Review of an antibody Fv against a Microbacterium LGFP repeat-containing protein

The binder covered a surface of this LGFP repeat-containing protein built around a loop rich in proline and glycine, with a tryptophan at its center. A helix bordered one side, and further loops, strands and a second helix continued the surface on the other.

Target sequence: SAGPYRANYLAAGGPSGPWGWPTGAAACRLAGGGCTMSFQAGVVAWSTATGSVLIPQILATEWTRRGATDSALGYPTAPATVSGTVTTQRFQNGTLAYDASTKTYS

Starting Fv: VH: EVQLQESGPGLVKPSETLSLTCTVSGDSTGISIWNWIRQPPGRALEWMGYIFDDGTTAYSLSLRSRITISRDTSKNQYSLRLSSVTAADTAMYYCALYVAGGNGLTYWGQGTTVTVSS VL: DIVLTQSPSSLSASVGDRVTITCRASESLSYYYINFLHWFQQKPGKAPKLLIYLASNLQSGVPSRFSGSGSGTDFTLTISSLQPEDFATYYCQQDYGGTLTFGQGTKLEIK

The two are predicted to dock like this:
Amino acid sequence: SAGPYRANYLAAGGPSGPWGWPTGAAACRLAGGGCTMSFQAGVVAWSTATGSVLIPQILATEWTRRGATDSALGYPTAPATVSGTVTTQRFQNGTLAYDASTKTYS
Amino acid sequence: EVQLQESGPGLVKPSETLSLTCTVSGDSTGISIWNWIRQPPGRALEWMGYIFDDGTTAYSLSLRSRITISRDTSKNQYSLRLSSVTAADTAMYYCALYVAGGNGLTYWGQGTTVTVSS
Amino acid sequence: DIVLTQSPSSLSASVGDRVTITCRASESLSYYYINFLHWFQQKPGKAPKLLIYLASNLQSGVPSRFSGSGSGTDFTLTISSLQPEDFATYYCQQDYGGTLTFGQGTKLEIK
């Protein structure tokens, strides 16, 4: 259940790292055979294909609304990047972005 | 519901080791962060350190050389040892628990007073 | 360690007053728009009680007259209409970077 997450969380610095402290239990048995787990900074999604990747909470809210791991986007594949007012993250099947200046997703 | 109870000697002599235990009941998850926080009389709260489920610890910079926090996984207990105590270590000592699914340090014991005196 | 400085250190106010308490961090507590700053209430002889988490989220069971705001290094706790039971000491607390620190506290006395 939480096995791969525990090892990956500790490797990322654990409670002392950038994810912050866990805020929810791991949820596994997801589409693609992966898991998610909520932390103070957002949602970490893991699959054997993608490894553990943090989705910052501002993006995780919209990703979850679209169906999370069951969404058309699937699992995140890279850390989010910030350029100006826009935070963007790549997923298996596309990208998700948030523009803080307009408060809109794309 | 999670319940926390501190226990240990209320009086410790200078230069000796302060030792306290926190007993946790009602915790059914394995993802928890166990904290010790103290408060000298009339003074501010001071975080001392935590221990994570896997035994990983973190300690405040000021106490790092004198503190050990450990967990007895078989008893759902965790403990605090603070060596070489002085009168400055006189305080109310709290255990506090961060449980996955919570929003922060929501579970606190009632506290136990430790006095360092000859 | 990150130092948290609260202002004021103490204040007196009347029932019904709007009260604000500030907390300034020695470095930014922000990560991807999440602010790792929390507020606690402590009544004499009692353990602290969590009021606000991650700067602006009201903890379950806490009256809606309490609110939090701020980001980065500057944060505010507001009580919109002070009640007699709000007499307490208030602490901000950060957990950014895996270590925790508390502010020095703000003692609120009811006049």

All structures and outcomes here were computed, so each effect on binding is a prediction that no experiment has checked. Binder residues carry H: for the heavy chain or L: for the light chain, target residues have no prefix, and numbering is sequential along each chain.

At the start, the heavy chain lay against R6, Y9 and L10 of the first helix and the loop from P15 to T23. The light chain shared that loop, covered Q40 and A41, and reached out to P56 and V82. Each candidate was made from, and compared with, the best design so far, called the reference.

The first candidate combined H:Y50H with H:Y98R and was expected to hurt binding greatly. In CDR-H2, H:Y50 had rested on P15 and hydrogen-bonded to S16, while H:Y98 in CDR-H3 had lain against W21 and bonded to the P22 backbone. No reliable pose emerged, and neither replacement could be blamed alone.

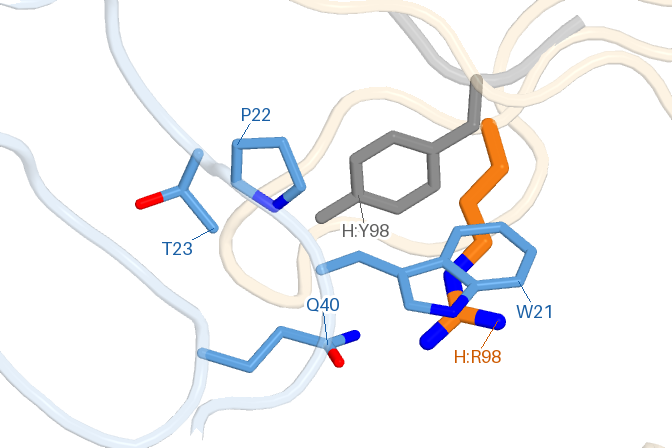
H:Y98R is overlaid on the earlier pose, with the old side chain gray, the new one orange, and target W21, P22, T23 and Q40 blue. Only one of the repeated predictions is pictured each time, with dashes for its possible hydrogen bonds; the text follows the consensus of the predictions, so the two can differ.

L:G98S, in CDR-L3, was expected to hurt severely. The glycine had only grazed S16, and the serine candidate could not be placed with confidence. So faint a contact explained little, although the loop may have needed glycine's small size or backbone freedom.

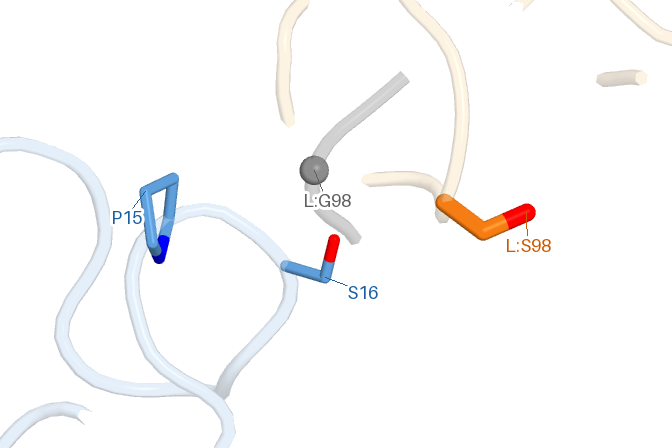
L:G98S is overlaid on the earlier pose beside P15 and S16.

Pairing H:Y50I with L:L54W was expected to do considerable harm. Isoleucine lacked the ring and hydroxyl that had met P15 and S16, and tryptophan added bulk where a CDR-L2 leucine had brushed Q40. With the pose uncertain, either could have been responsible.

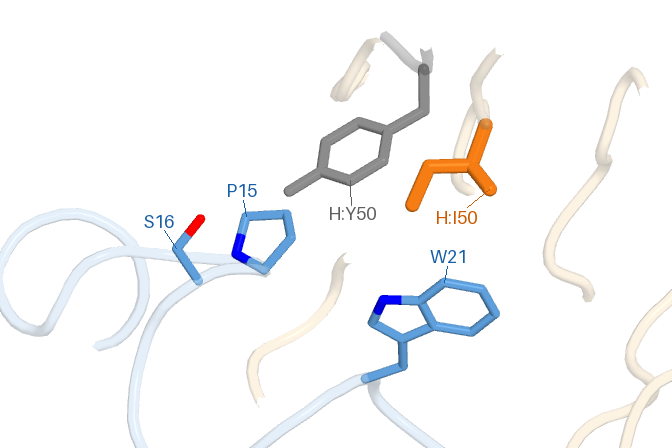
H:Y50I is shown with P15, S16 and W21.

L:Y32L was expected to hurt. This CDR-L1 tyrosine had covered P56, A80 and V82 and hydrogen-bonded to the A80 backbone. The candidate gave no dependable pose, but leucine's hydrophobicity presumably could not make up for a broad ring with a polar tip.

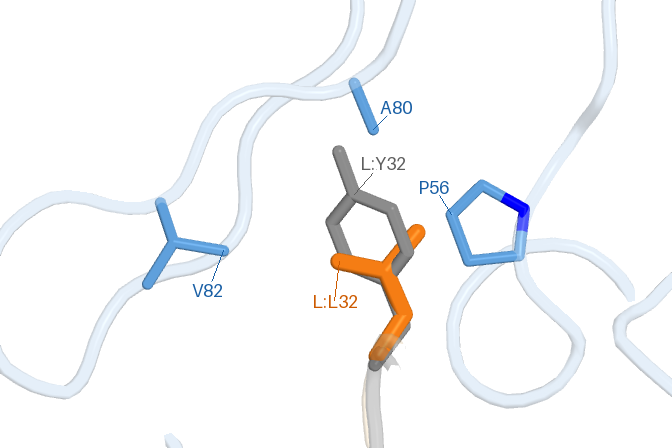
L:Y32L is shown with P56, A80 and V82.

Together, H:F52H and H:Y98E were expected to hurt badly. H:F52 in CDR-H2 had occupied a hydrophobic patch formed by Y9, L10 and P15. Both replacements brought more polar groups to largely nonpolar surfaces, a plausible cost, though no trustworthy pose was available to show it.

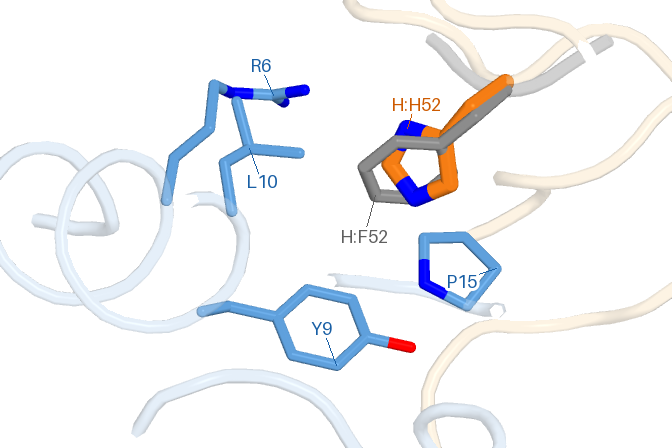
H:F52H is overlaid on the earlier pose near R6, Y9, L10 and P15.

L:I34T, in CDR-L1, was expected to help and became the reference. Isoleucine had touched A41 and Q57, whereas threonine kept only A41, and elsewhere H:A100 came to rest on P22. A smaller, more polar residue may have let the Fv settle more comfortably.

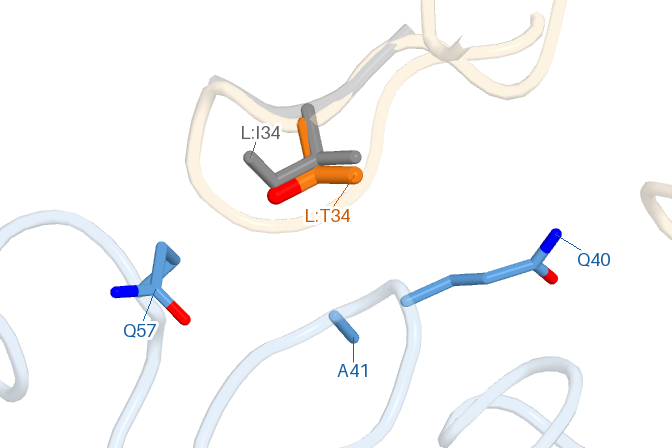
L:I34T is shown with Q40, A41 and Q57.

H:I31G was expected to hurt relative to this new reference. The CDR-H1 isoleucine had packed against P22 and M37, but glycine scarcely reached P22, and H:A100 lost its contact with that proline too. The likely cost was the missing nonpolar cover.

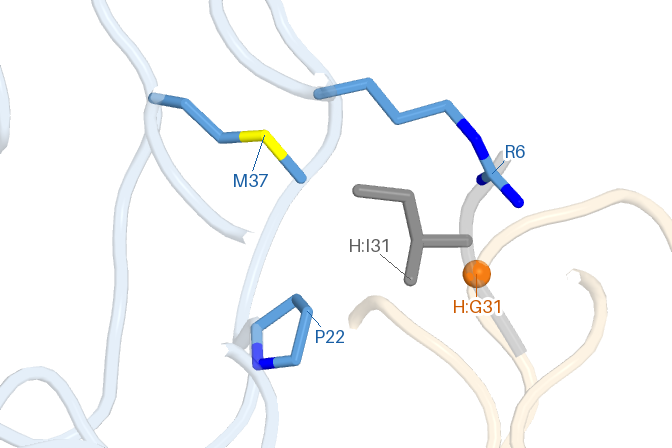
H:I31G is shown with R6, P22 and M37.

The candidate carrying H:F52Y and H:Y98T was expected to hurt markedly. It added a hydroxyl at the hydrophobic patch by L10 and removed the ring that had spanned W21 and P22. Its placement was unreliable, and the two effects could not be separated.

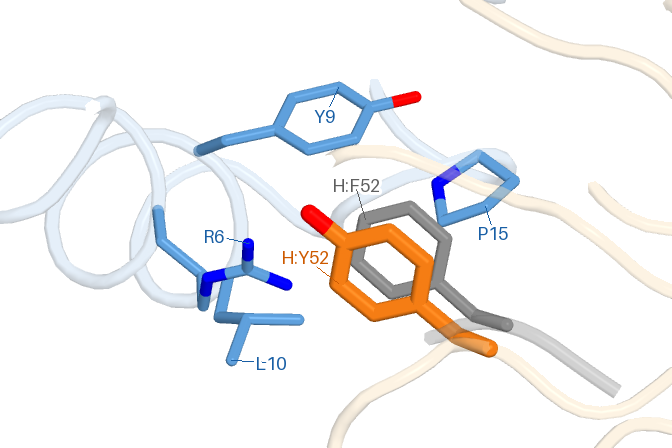
H:F52Y is shown with R6, Y9, L10 and P15.

On its own, H:F52L was expected to hurt. Leucine held P15 but gave up Y9 and L10, suggesting that the patch needed a ring's breadth. H:I31 traded M37 for Y9, H:Y50 lost a contact with W21, and the backbone hydrogen bond between H:G101 and T23 disappeared.

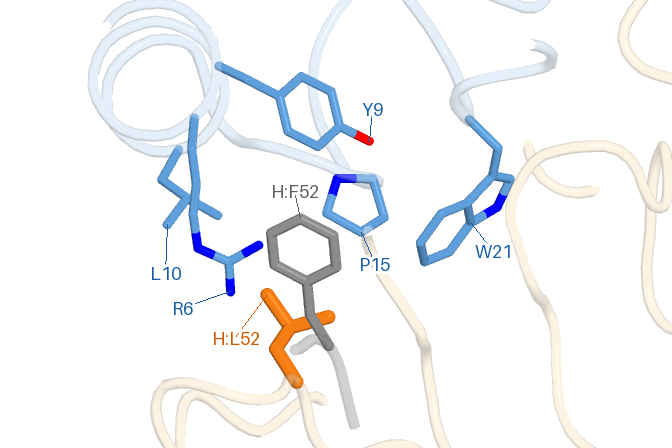
H:F52L is shown with R6, Y9, L10, P15 and W21.

Two CDR-L3 replacements, L:D95N and L:T99L, were expected to help, and both joined L:I34T in the reference. Asparagine kept the hydrogen bond to Q40, position L:99 made no lasting target contact before or after, and L:F36 slipped off A41. Shedding a charge while keeping the bond may have been useful, but the leucine could equally have acted through loop shape.

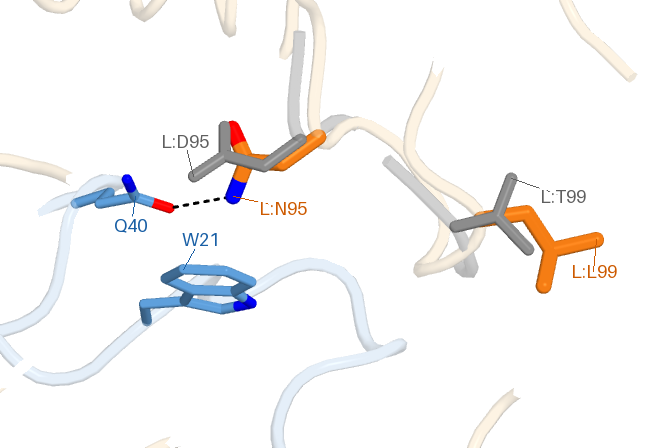
L:D95N and L:T99L are shown with W21 and Q40.

H:L105F was expected to make little difference and was not kept. Leucine and phenylalanine both leaned on W21 from CDR-H3, so the larger aromatic group apparently added nothing to an adequate hydrophobic contact.

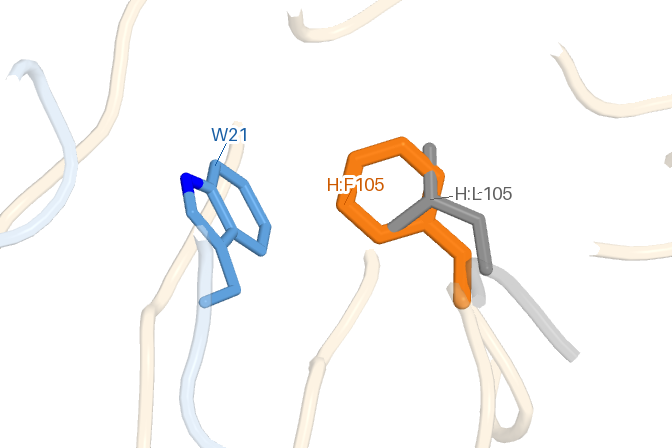
H:L105F is shown with W21.

H:G101P with L:N95S was expected neither to help nor to hurt, leaving the reference in place. Proline, which has no backbone amide hydrogen, exchanged the T23 hydrogen bond for packing against G24, and serine hardly reached Q40. L:F36 regained A41 while H:Y50 left W21. Either the two hydrogen bonds mattered little or gains offset losses.

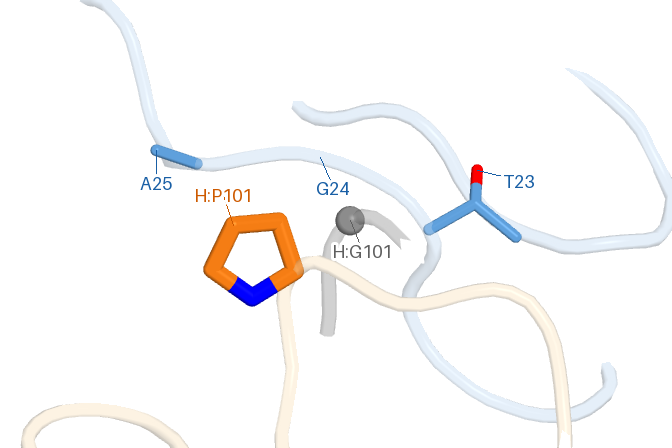
H:G101P is shown with T23, G24 and A25.

H:Y98F was expected to leave binding about the same and was not carried forward. Phenylalanine still covered W21 and P22 without the hydrogen bond to the P22 backbone, and H:A100 picked up G24. This suggested that the hydroxyl was dispensable when the ring remained.

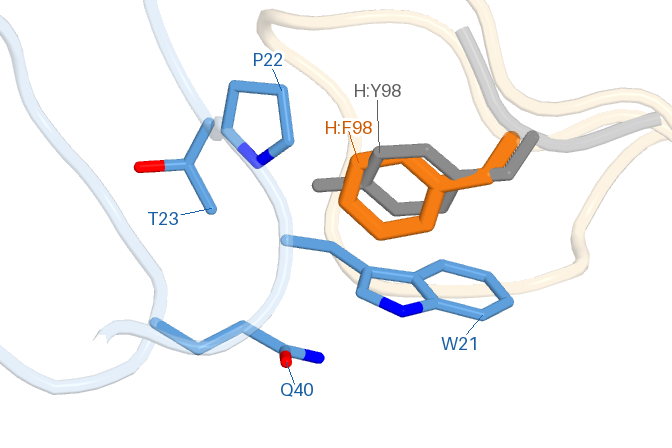
H:Y98F is shown with W21, P22, T23 and Q40.

L:Y96R, in CDR-L3, was expected to help and was added to the reference. Neither side chain touched the target consistently, and the only other change was that H:Y50 lost W21. The contacts did not explain the gain.

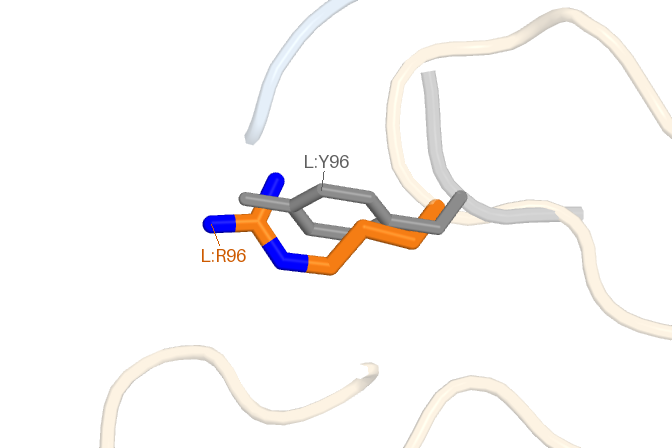
L:Y96R is shown with no target residue near enough to draw.

Combining H:A58I with L:F36M was expected to hurt substantially. L:F36 in CDR-L1 had lain across G20, Q40 and, once again, A41, whereas methionine met W21 and Q40 in a shifted pose. H:A58 had skimmed S16, and isoleucine found no steady partner. Although H:Y50 and L:Y31 made new contacts, H:I33 and H:Y50 both left P15, and the bond to the S16 backbone broke. The shift probably mattered, whichever replacement caused it.

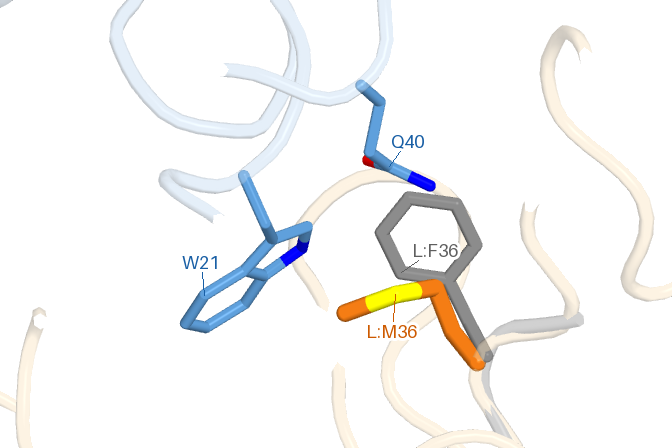
L:F36M is shown with W21 and Q40, the old binder overlaid on the new pose.

H:Y50F together with H:Y98R was expected to hurt sharply. Phenylalanine touched P15 and W21 but could not hydrogen-bond to S16. Arginine kept W21 and the bond to the P22 backbone, yet both it and H:A100 stopped packing against P22, and H:I31 lost a contact with Y5. The missing hydroxyl, the thinner cover on P22 or the added charge could each have contributed.

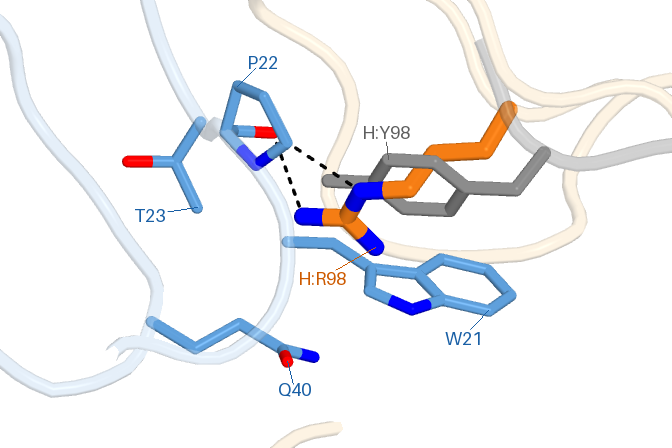
H:Y98R is shown with W21, P22, T23 and Q40.

For H:D54N, in CDR-H2, the expected effect was about neutral, and the reference stood. Both residues rested against L10, while H:I31 lost Y5. The negative charge therefore seemed unimportant at this position.

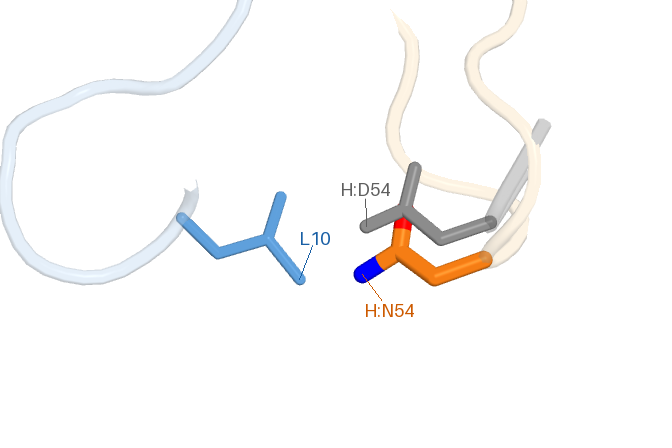
H:D54N is shown with L10.

L:F36Q alone was expected to hurt greatly. Glutamine touched Q40 and hydrogen-bonded to it but abandoned G20 and A41, and the pose moved. H:I31 went from Y5 to Y9 and F39, H:I33 went from P15 to P22, and H:Y50 lost its bond to the S16 backbone. The flat ring appeared to hold the Fv in register in a way that a new hydrogen bond could not.

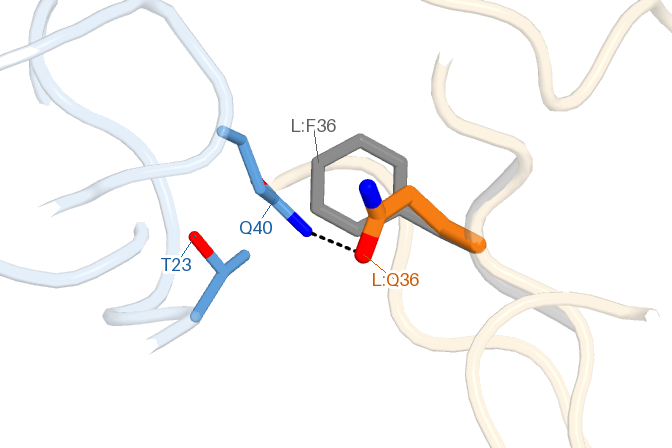
L:F36Q is shown with T23 and Q40, the old binder overlaid on the new pose.

The best design overall carried L:I34T, L:D95N, L:Y96R and L:T99L, with the heavy chain unchanged. Its interface was modeled with confidence, and the replacements together were expected to help greatly compared with the starting Fv.

Final Fv: VH: EVQLQESGPGLVKPSETLSLTCTVSGDSTGISIWNWIRQPPGRALEWMGYIFDDGTTAYSLSLRSRITISRDTSKNQYSLRLSSVTAADTAMYYCALYVAGGNGLTYWGQGTTVTVSS VL: DIVLTQSPSSLSASVGDRVTITCRASESLSYYYTNFLHWFQQKPGKAPKLLIYLASNLQSGVPSRFSGSGSGTDFTLTISSLQPEDFATYYCQQNRGGLLTFGQGTKLEIK

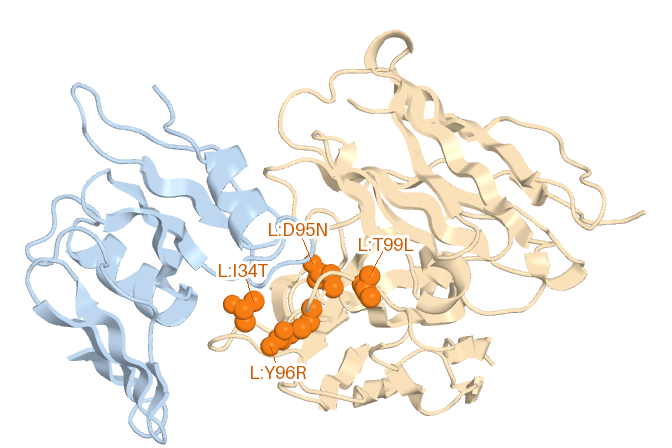
The final complex is shown with the target pale blue, the binder pale orange, and the side chains that differ from the start as orange spheres.

On this target, the predictions favored aromatic rings spread over the nonpolar patches. Single replacements supported L:F36 on G20, Q40 and A41 most strongly, followed by H:F52 on Y9, L10 and P15 and L:Y32 on P56, A80 and V82. They also favored a hydrophobic side chain at H:31 against P22. Beside W21, either tyrosine or phenylalanine served at H:98, and either leucine or phenylalanine at H:105. Keeping a ring at H:98 and tyrosine at H:50 for P15 and S16 looked prudent, although every loss of those features came with a second replacement.

In the light chain, the predictions preferred a small polar threonine at L:34, glycine at L:98, arginine at L:96, and asparagine at L:95 paired with leucine at L:99. They argued against exchanging the interface rings for aliphatic or polar side chains, even ones offering a new hydrogen bond, and against changes that pulled the heavy chain away from P15 and S16.